User: The target is SD-repeat containing protein B domain-containing protein, from unclassified Gemmatimonadota: MPPPPPESPPTGINYANGIVFEDLDGNGLRDPFAGEMGLEGWTVELWWNGQILASTTTDVDGRYQFLNLGNTTYSLCLGSTGGYNETYPVASMSSVSACGSAGALGYTWTFSGVFQQMFPGVFGEMLP

The starting nanobody, numbered sequentially along its chain, is: QVQLQESGGGSVQAGGSLRLSCVASGSGGIISQTDWYRQAPGKQRELVAGININGRIGYGDFVKGRFTISRDNAKNTVYLQMDSLKPEDTAVYYCAALAFRLNGPPDDYWGHGTQVTVSS

The two are predicted to dock like this:
Amino acid sequence: MPPPPPESPPTGINYANGIVFEDLDGNGLRDPFAGEMGLEGWTVELWWNGQILASTTTDVDGRYQFLNLGNTTYSLCLGSTGGYNETYPVASMSSVSACGSAGALGYTWTFSGVFQQMFPGVFGEMLP
Amino acid sequence: QVQLQESGGGSVQAGGSLRLSCVASGSGGIISQTDWYRQAPGKQRELVAGININGRIGYGDFVKGRFTISRDNAKNTVYLQMDSLKPEDTAVYYCAALAFRLNGPPDDYWGHGTQVTVSS
């Protein structure tokens, strides 16, 4: 008999938006006039129920998006950071959670209700 | 879409104070970061101060403790208190925001600017 298909969450009308930016001075603020531009080609992972549900890469401006999300709990994590240090988010923030890779932080949040909702996922990254 | 309106600019003598306000309006956006920038004639636009959604604050090096950014979430307003003003602070001051929209990618939004003139 074939194995059962993997579990999947309900789909819906919610989405997550985000940006991954280079944080040149490590302050967690984005300043495009100081050269703190979006980081292109970075992998962002959407997690559900302890597994990667989807992944995408950031565009030329460091932007990413996950559409059609249901009313359930998701996590966002960066994939490999290529030797960068994450400066944002920070552990004291609401909705911040540890990611599967050592020392990485991301987000965990829950969609609920009947109206379309959006979760903003911002990541700041700094070369050592 | 997010709209930003600055106010509080004007003329003041050196050593004086001004308080700028930036009121955000518009539907469907979440503001991740609000900033004050300034631009004097012939110079590049530069960051004065910024505050993000989680309350982290940064200042441009030239501020040297003279300016204070703050936020009133109930009024969707970010303030810049400018004390000990110098003639070199003369510039157009712009409010800017990084915002996440319901029907589009996150992007930068800009107010029209407010003039600050500091005379010696």

Advisor: Every structure and binding outcome here is a computed prediction, untested by experiment.

User: In the binder, CDR2's Asn52 rests against target Leu29. In CDR3, Arg101's backbone hydrogen-bonds to target Tyr15 and Asn17, and Asn103 grazes Tyr15 and Gln116. Is Asn52→Leu + Arg101→Asn + Asn103→Arg predicted to strengthen, weaken or preserve binding?

Advisor: Weaken it greatly, by this estimate. The mutant has no reliable placement on the target, so no new contacts explain the loss. The starting sequence remains the working design.

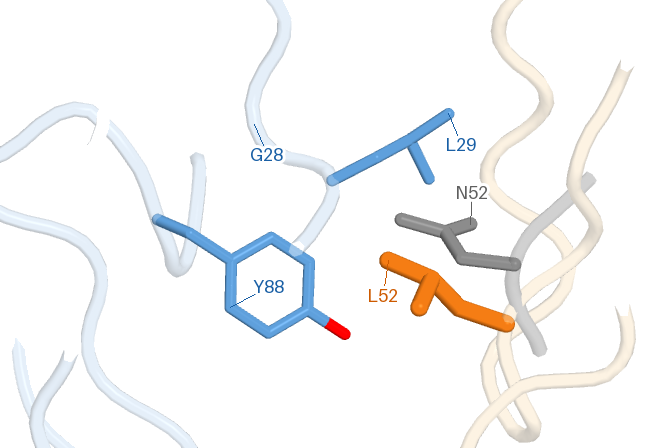
Asn52→Leu near target Gly28, Leu29 and Tyr88, with the old side chain gray, the new one orange and target residues blue. Only one of the repeated predictions is pictured each time, with dashes for its possible hydrogen bonds; a bond that most other predictions lack is treated as absent in the text.

User: In CDR3, Leu98 lies against target Arg30, and Asp108 forms a salt bridge with it. What's the likely effect of Leu98→Ile + Asp108→Val?

Advisor: Likely a large loss in predicted binding, with no dependable pose. Valine cannot pair with arginine's charge, and isoleucine branches closer to the backbone than leucine. Either could unsettle the hold on Arg30.

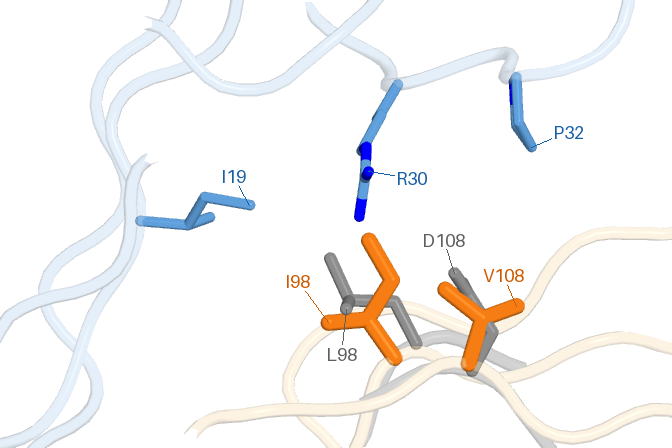
Leu98→Ile + Asp108→Val beside target Ile19, Arg30 and Pro32.

User: Take binder Asn52, on target Leu29, and Leu98, on Arg30. What's the effect of Asn52→Phe + Leu98→Ile?

Advisor: Negative, and strongly so, in the prediction. No convincing complex emerges. Ile98 recurs from the previous mutant, making it a suspect, though the bulky Phe52 could also contribute.

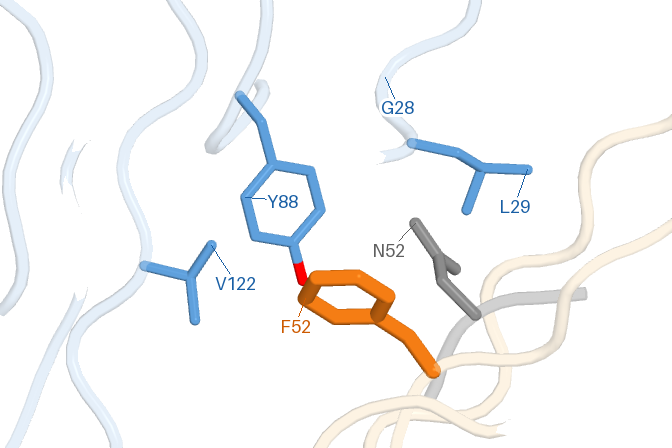
Asn52→Phe near target Gly28, Leu29, Tyr88 and Val122.

User: CDR2's Asn54 hydrogen-bonds to target Tyr88 and touches Met93, while Asn103 brushes Tyr15 and Gln116. Does Asn54→Lys + Asn103→His hurt predicted binding?

Advisor: Yes, it is predicted to hurt badly, and the binder's position becomes uncertain. A long, charged lysine may fit poorly where the short amide sat, but its effect can't be separated from the histidine's.

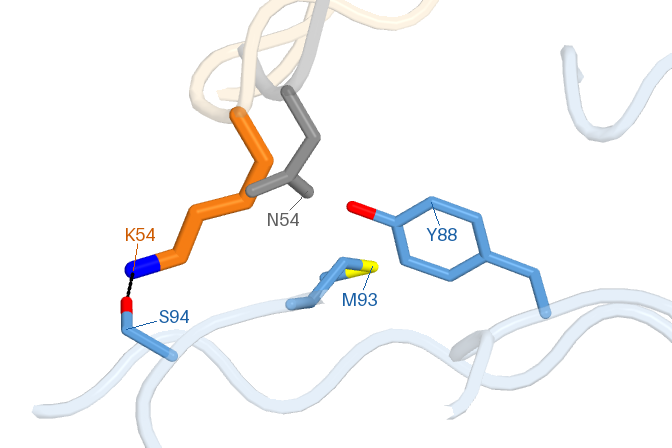
Asn54→Lys near target Tyr88, Met93 and Ser94.

User: CDR1's Gln33 touches target Leu29 and hydrogen-bonds to Arg30's backbone. Binder Leu102 lies on Tyr15 and bonds to it through the backbone. Would Gln33→His + Leu102→Phe be expected to raise or lower binding?

Advisor: Lower it sharply, most likely. No trustworthy pose results. Histidine may miss the bond that glutamine reaches, or phenylalanine may crowd Tyr15.

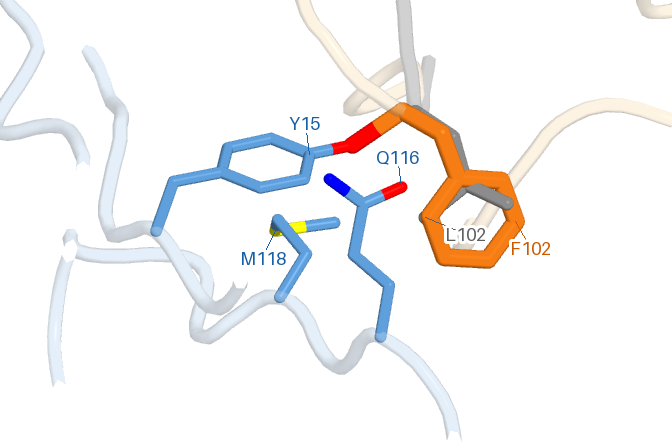
Leu102→Phe among target Tyr15, Gln116 and Met118.

User: CDR1's Asp35 just reaches target Arg30, and CDR2's Ile57 skims Leu29. What's your best estimate for Asp35→Glu + Ile57→Thr?

Advisor: Binding weakens greatly, by this estimate, with no settled pose. Such faint contacts don't explain a loss this large.

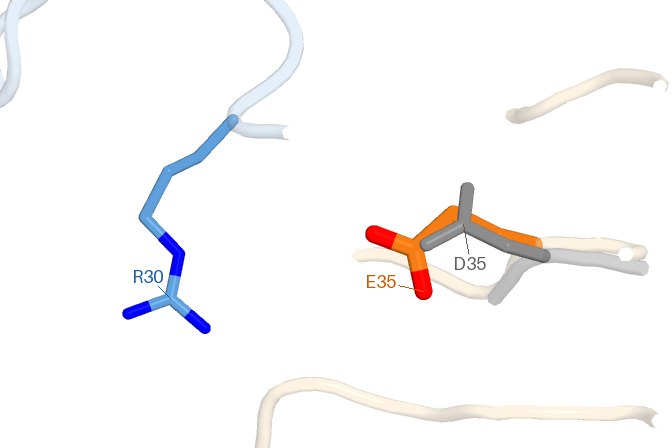
Asp35→Glu beside target Arg30.

User: Binder Leu98 rests on target Arg30, and Gly104's backbone hydrogen-bonds to Asn17. What's the likely effect of Leu98→Val + Gly104→Leu?

Advisor: Likely a loss in predicted binding, again without a reliable pose. Valine, like isoleucine, branches near the backbone, which may suit position 98 poorly, though Leu104 could share the blame. The working design is still the starting one.

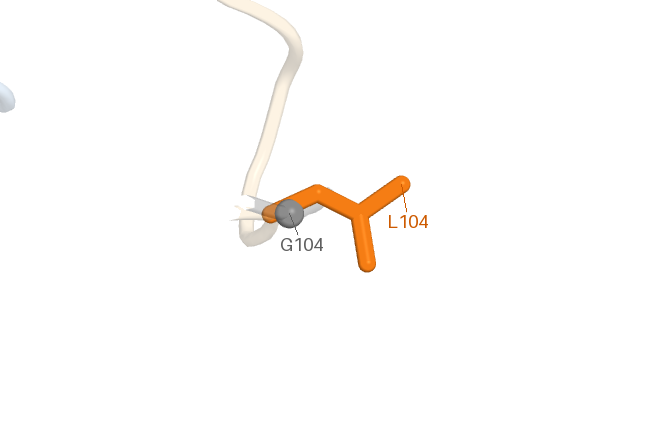
Gly104→Leu, with no target residue close enough to draw.

User: CDR1's Ser32 grazes target Val122, and CDR2's Gly58 grazes Leu29. What's the effect of Ser32→His + Gly58→Thr?

Advisor: Positive, in the prediction. His32 settles against target Tyr88 and Val122, while Thr58 hydrogen-bonds to Asn27 and touches Leu29. Both larger side chains seem to fill space their predecessors left open. The pair enters the working design.

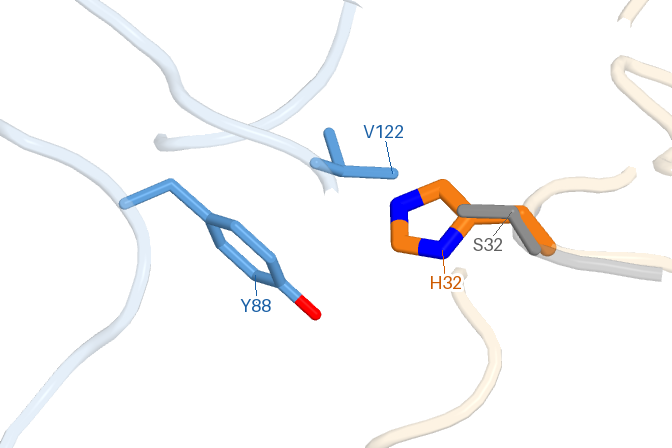
Ser32→His beside target Tyr88 and Val122.

User: Binder Asp35 is at the edge of target Arg30, and Arg101's backbone now bonds to Tyr15 alone. Does Asp35→Gly + Arg101→Tyr hurt predicted binding?

Advisor: Yes, it is expected to hurt. Tyr101 keeps the backbone bond and Thr58 gains packing on Asn27, but Gly35 has no stable target contact, and framework Tyr37 loses its hydrogen bond and packing with target Asp31. Asp35 may help organize that patch, though neither edit is isolated.

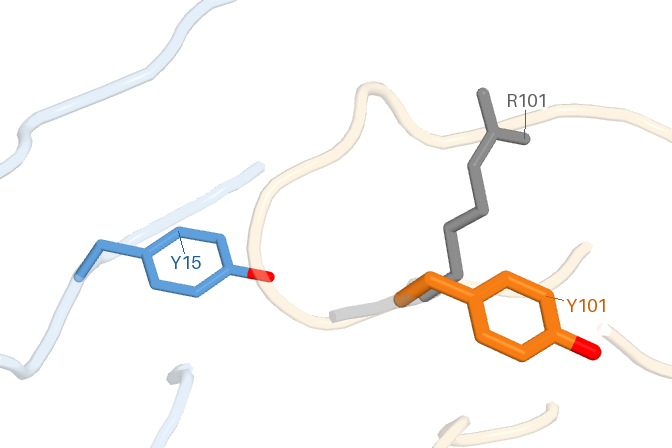
Arg101→Tyr beside target Tyr15.

User: Binder Leu98 now only brushes target Ile19 and Arg30. Phe100 nestles among Asn17, Gly18, Met118, Pro120 and Val122, and Leu102 holds Tyr15. Would Leu98→Val + Phe100→Tyr + Leu102→Ala be expected to raise or lower binding?

Advisor: Lower it steeply, most likely, leaving no credible pose. Tyrosine would bring a hydroxyl into a largely nonpolar patch, alanine gives up packing surface, and Val98 is already suspect. Any could contribute.

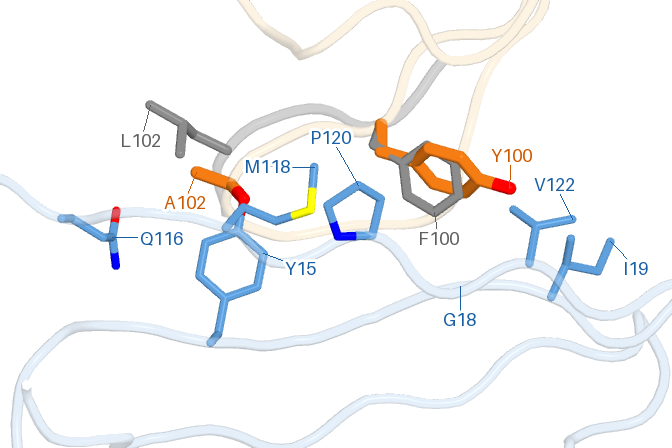
Phe100→Tyr + Leu102→Ala among target Tyr15, Gly18, Ile19, Gln116, Met118, Pro120 and Val122.

User: Phe100 occupies that same patch, and binder Pro106 touches target Gly18 and Arg63, with a backbone bond to Arg63. Is Phe100→Met + Pro106→Ile predicted to strengthen, weaken or preserve binding?

Advisor: Strengthen it, by this estimate. Met100 contacts target Tyr15, Asn17, Met118, Phe119 and Pro120, and Ile106 keeps proline's contacts. Leu98 regains Arg30, while Leu102 trades Tyr15 for Met118. Flexible methionine may follow these strands better than a rigid ring, but the credit belongs to the pair. Both join the working design.

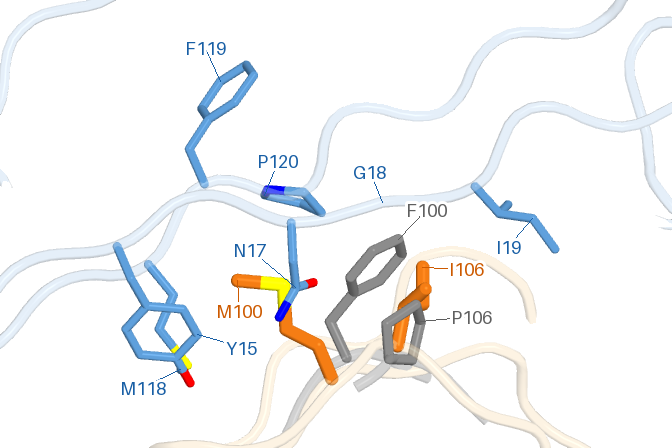
Phe100→Met + Pro106→Ile among target Tyr15, Asn17, Gly18, Ile19, Met118, Phe119 and Pro120.

User: CDR1's Ile30 lies on target Met118 and Pro120, Asn54 meets Tyr88 and Met93, and Ile106 meets Gly18 and Arg63. What's the likely effect of Ile30→His + Asn54→Phe + Ile106→Thr?

Advisor: Likely a large loss in predicted binding. His30 keeps both neighbors, but Phe54 cannot hydrogen-bond to Tyr88, and Thr106 leaves Gly18. Despite a few gains elsewhere, Met100 loses Tyr15 and Phe119, and Leu98 slips off Arg30. More polar residues at 30 and 106 may suit these surfaces poorly.

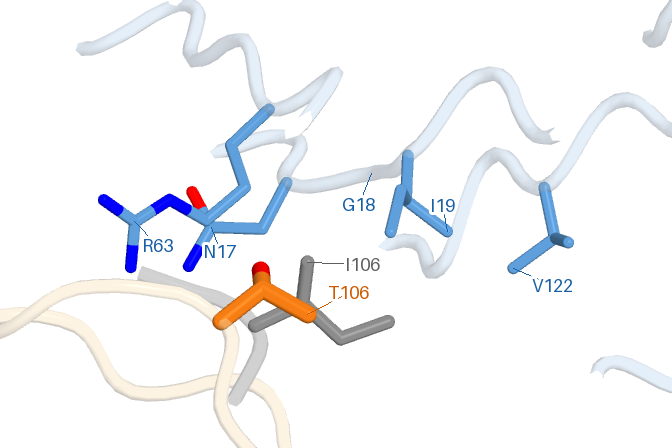
Ile106→Thr near target Asn17, Gly18, Ile19, Arg63 and Val122.

User: Binder Gln33 touches target Leu29 and bonds to Arg30's backbone, while Asp108 pairs with Arg30's charge. What's the effect of Gln33→Glu + Asp108→Gln?

Advisor: Negative, heavily so in the prediction, with no reliable pose. Glutamate lacks glutamine's hydrogen-bond donor, and Gln108 lacks the charge for a salt bridge, so both links to Arg30 may suffer.

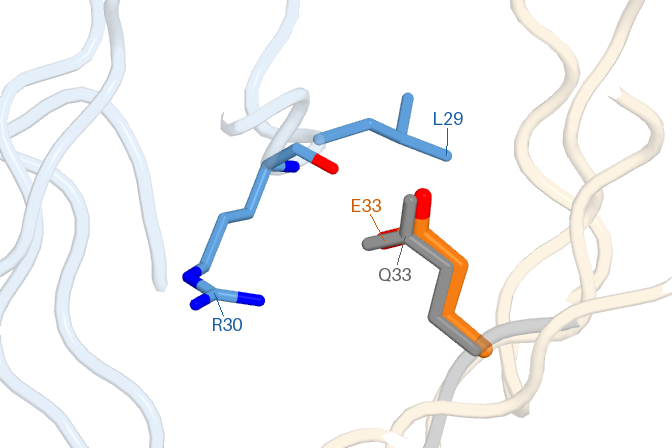
Gln33→Glu near target Leu29 and Arg30, with the mutant laid onto the working design's pose.

User: CDR2's Arg56 lies on target Tyr88 and bonds to the backbones of Asn27 and Thr87. Ile106 sits on Gly18 and Arg63. Does Arg56→Val + Ile106→Val hurt predicted binding?

Advisor: Yes, the prediction is that it hurts. Val56 touches only Leu29. Val106 keeps the Arg63 backbone bond but packs against Asn17, Gly18 and Ile19. Leu102 returns from Met118 to Tyr15, and Met100 again loses Tyr15 and Phe119. Losing arginine's reach and hydrogen bonds is a plausible cause, as is shortening residue 106.

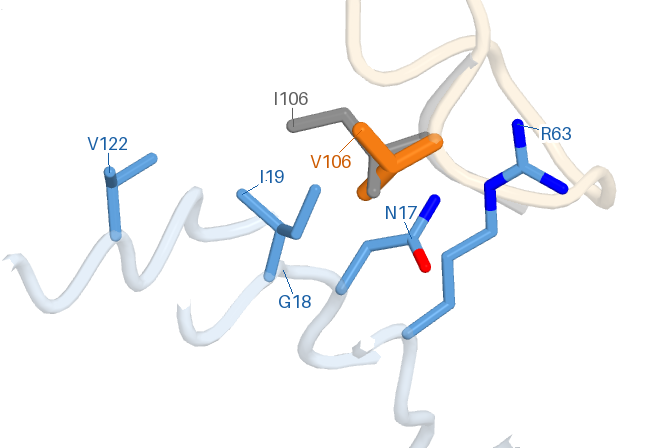
Ile106→Val near target Asn17, Gly18, Ile19, Arg63 and Val122.

User: Binder His32 rests on target Tyr88 and Val122, and Gly104's backbone bonds to Asn17. Would His32→Phe + Gly104→Arg be expected to raise or lower binding?

Advisor: Lower it, most likely. Both positions keep their contacts, Asn52 gains Leu29, and Arg56 loses its bond to Asn27. That explains little, though a positive charge near target Arg63 might be unfavorable.

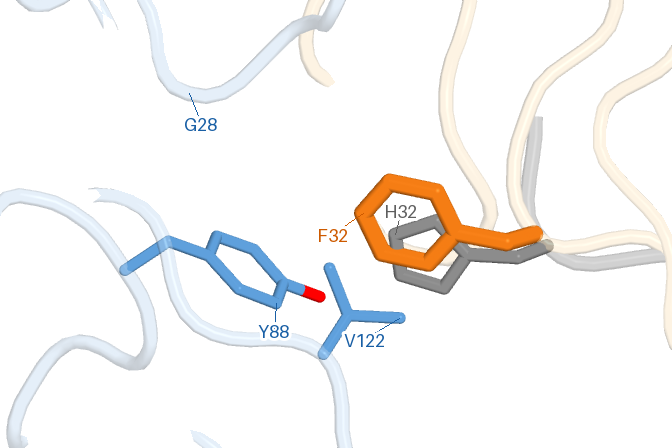
His32→Phe near target Gly28, Tyr88 and Val122.

User: Binder Asn52 skims target Gly28, Leu29 and Tyr88, Gly104 bonds to Asn17, and Pro105 brushes Asn17, Arg63 and Gln65. Is Asn52→Leu + Gly104→Glu + Pro105→Leu predicted to strengthen, weaken or preserve binding?

Advisor: Strengthen it, by this estimate. Leu52 packs against Gly28 and Leu29, Leu105 against Arg63 and Gln65, and Glu104 keeps the backbone bond. Arg56 gains packing on Asn27, while Gln33 and Thr58 leave Leu29 and Asn54 loses its Tyr88 bond. The leucines probably turn glancing contacts into firmer ones. Leu52 was also in the first mutant, so its partners or background may explain that loss. All three edits are kept.

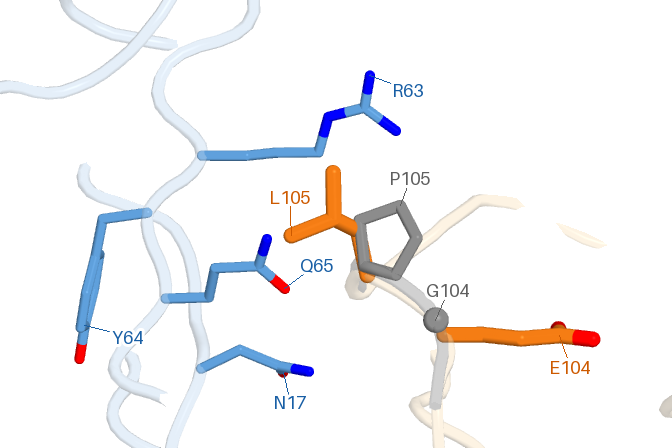
Pro105→Leu + Gly104→Glu near target Asn17, Arg63, Tyr64 and Gln65.

User: Which design is best overall?

Advisor: That last one, carrying Ser32→His + Asn52→Leu + Gly58→Thr + Phe100→Met + Gly104→Glu + Pro105→Leu + Pro106→Ile. It is predicted to bind far better than the start, with moderate confidence in the interface.

Its sequence is: QVQLQESGGGSVQAGGSLRLSCVASGSGGIIHQTDWYRQAPGKQRELVAGILINGRITYGDFVKGRFTISRDNAKNTVYLQMDSLKPEDTAVYYCAALAMRLNELIDDYWGHGTQVTVSS

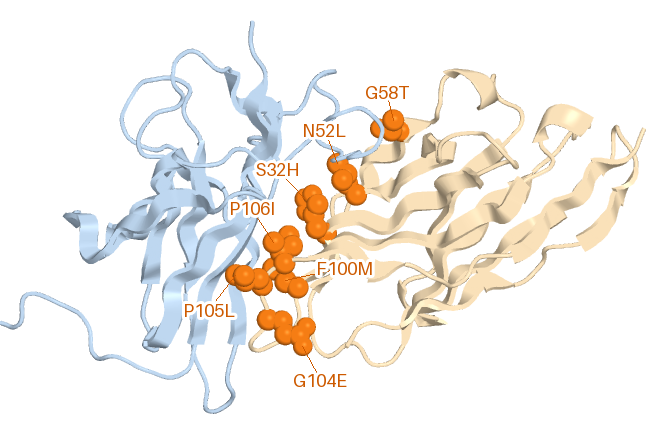
The whole final complex, with the target pale blue, the binder pale orange and side chains changed from the start as orange spheres.

User: What does this target want from a binder?

Advisor: The predictions favor a CDR3 whose backbone hydrogen-bonds to target Tyr15, Asn17 and Arg63, with nonpolar side chains alongside: Met100 and CDR1's Ile30 on Met118 and Pro120, Leu102 on Tyr15, Leu105 on Arg63 and Gln65, and Ile106 on Gly18 and Ile19. His32 covers Tyr88 and Val122.

On the target's loop, they favor Arg56 reaching Asn27, Leu52 on Leu29, and Arg30 held by Gln33's amide, Leu98 and the negative Asp108. Framework Tyr37, Arg45, Leu47 and Trp110 cover Asp31 and Phe33.

They disfavor mutants that remove the charge at 108, replace Gln33 or Asp35, put isoleucine or valine at 98, or shrink residues 56 or 106. Every edit came with others, so these preferences are inferred from combinations.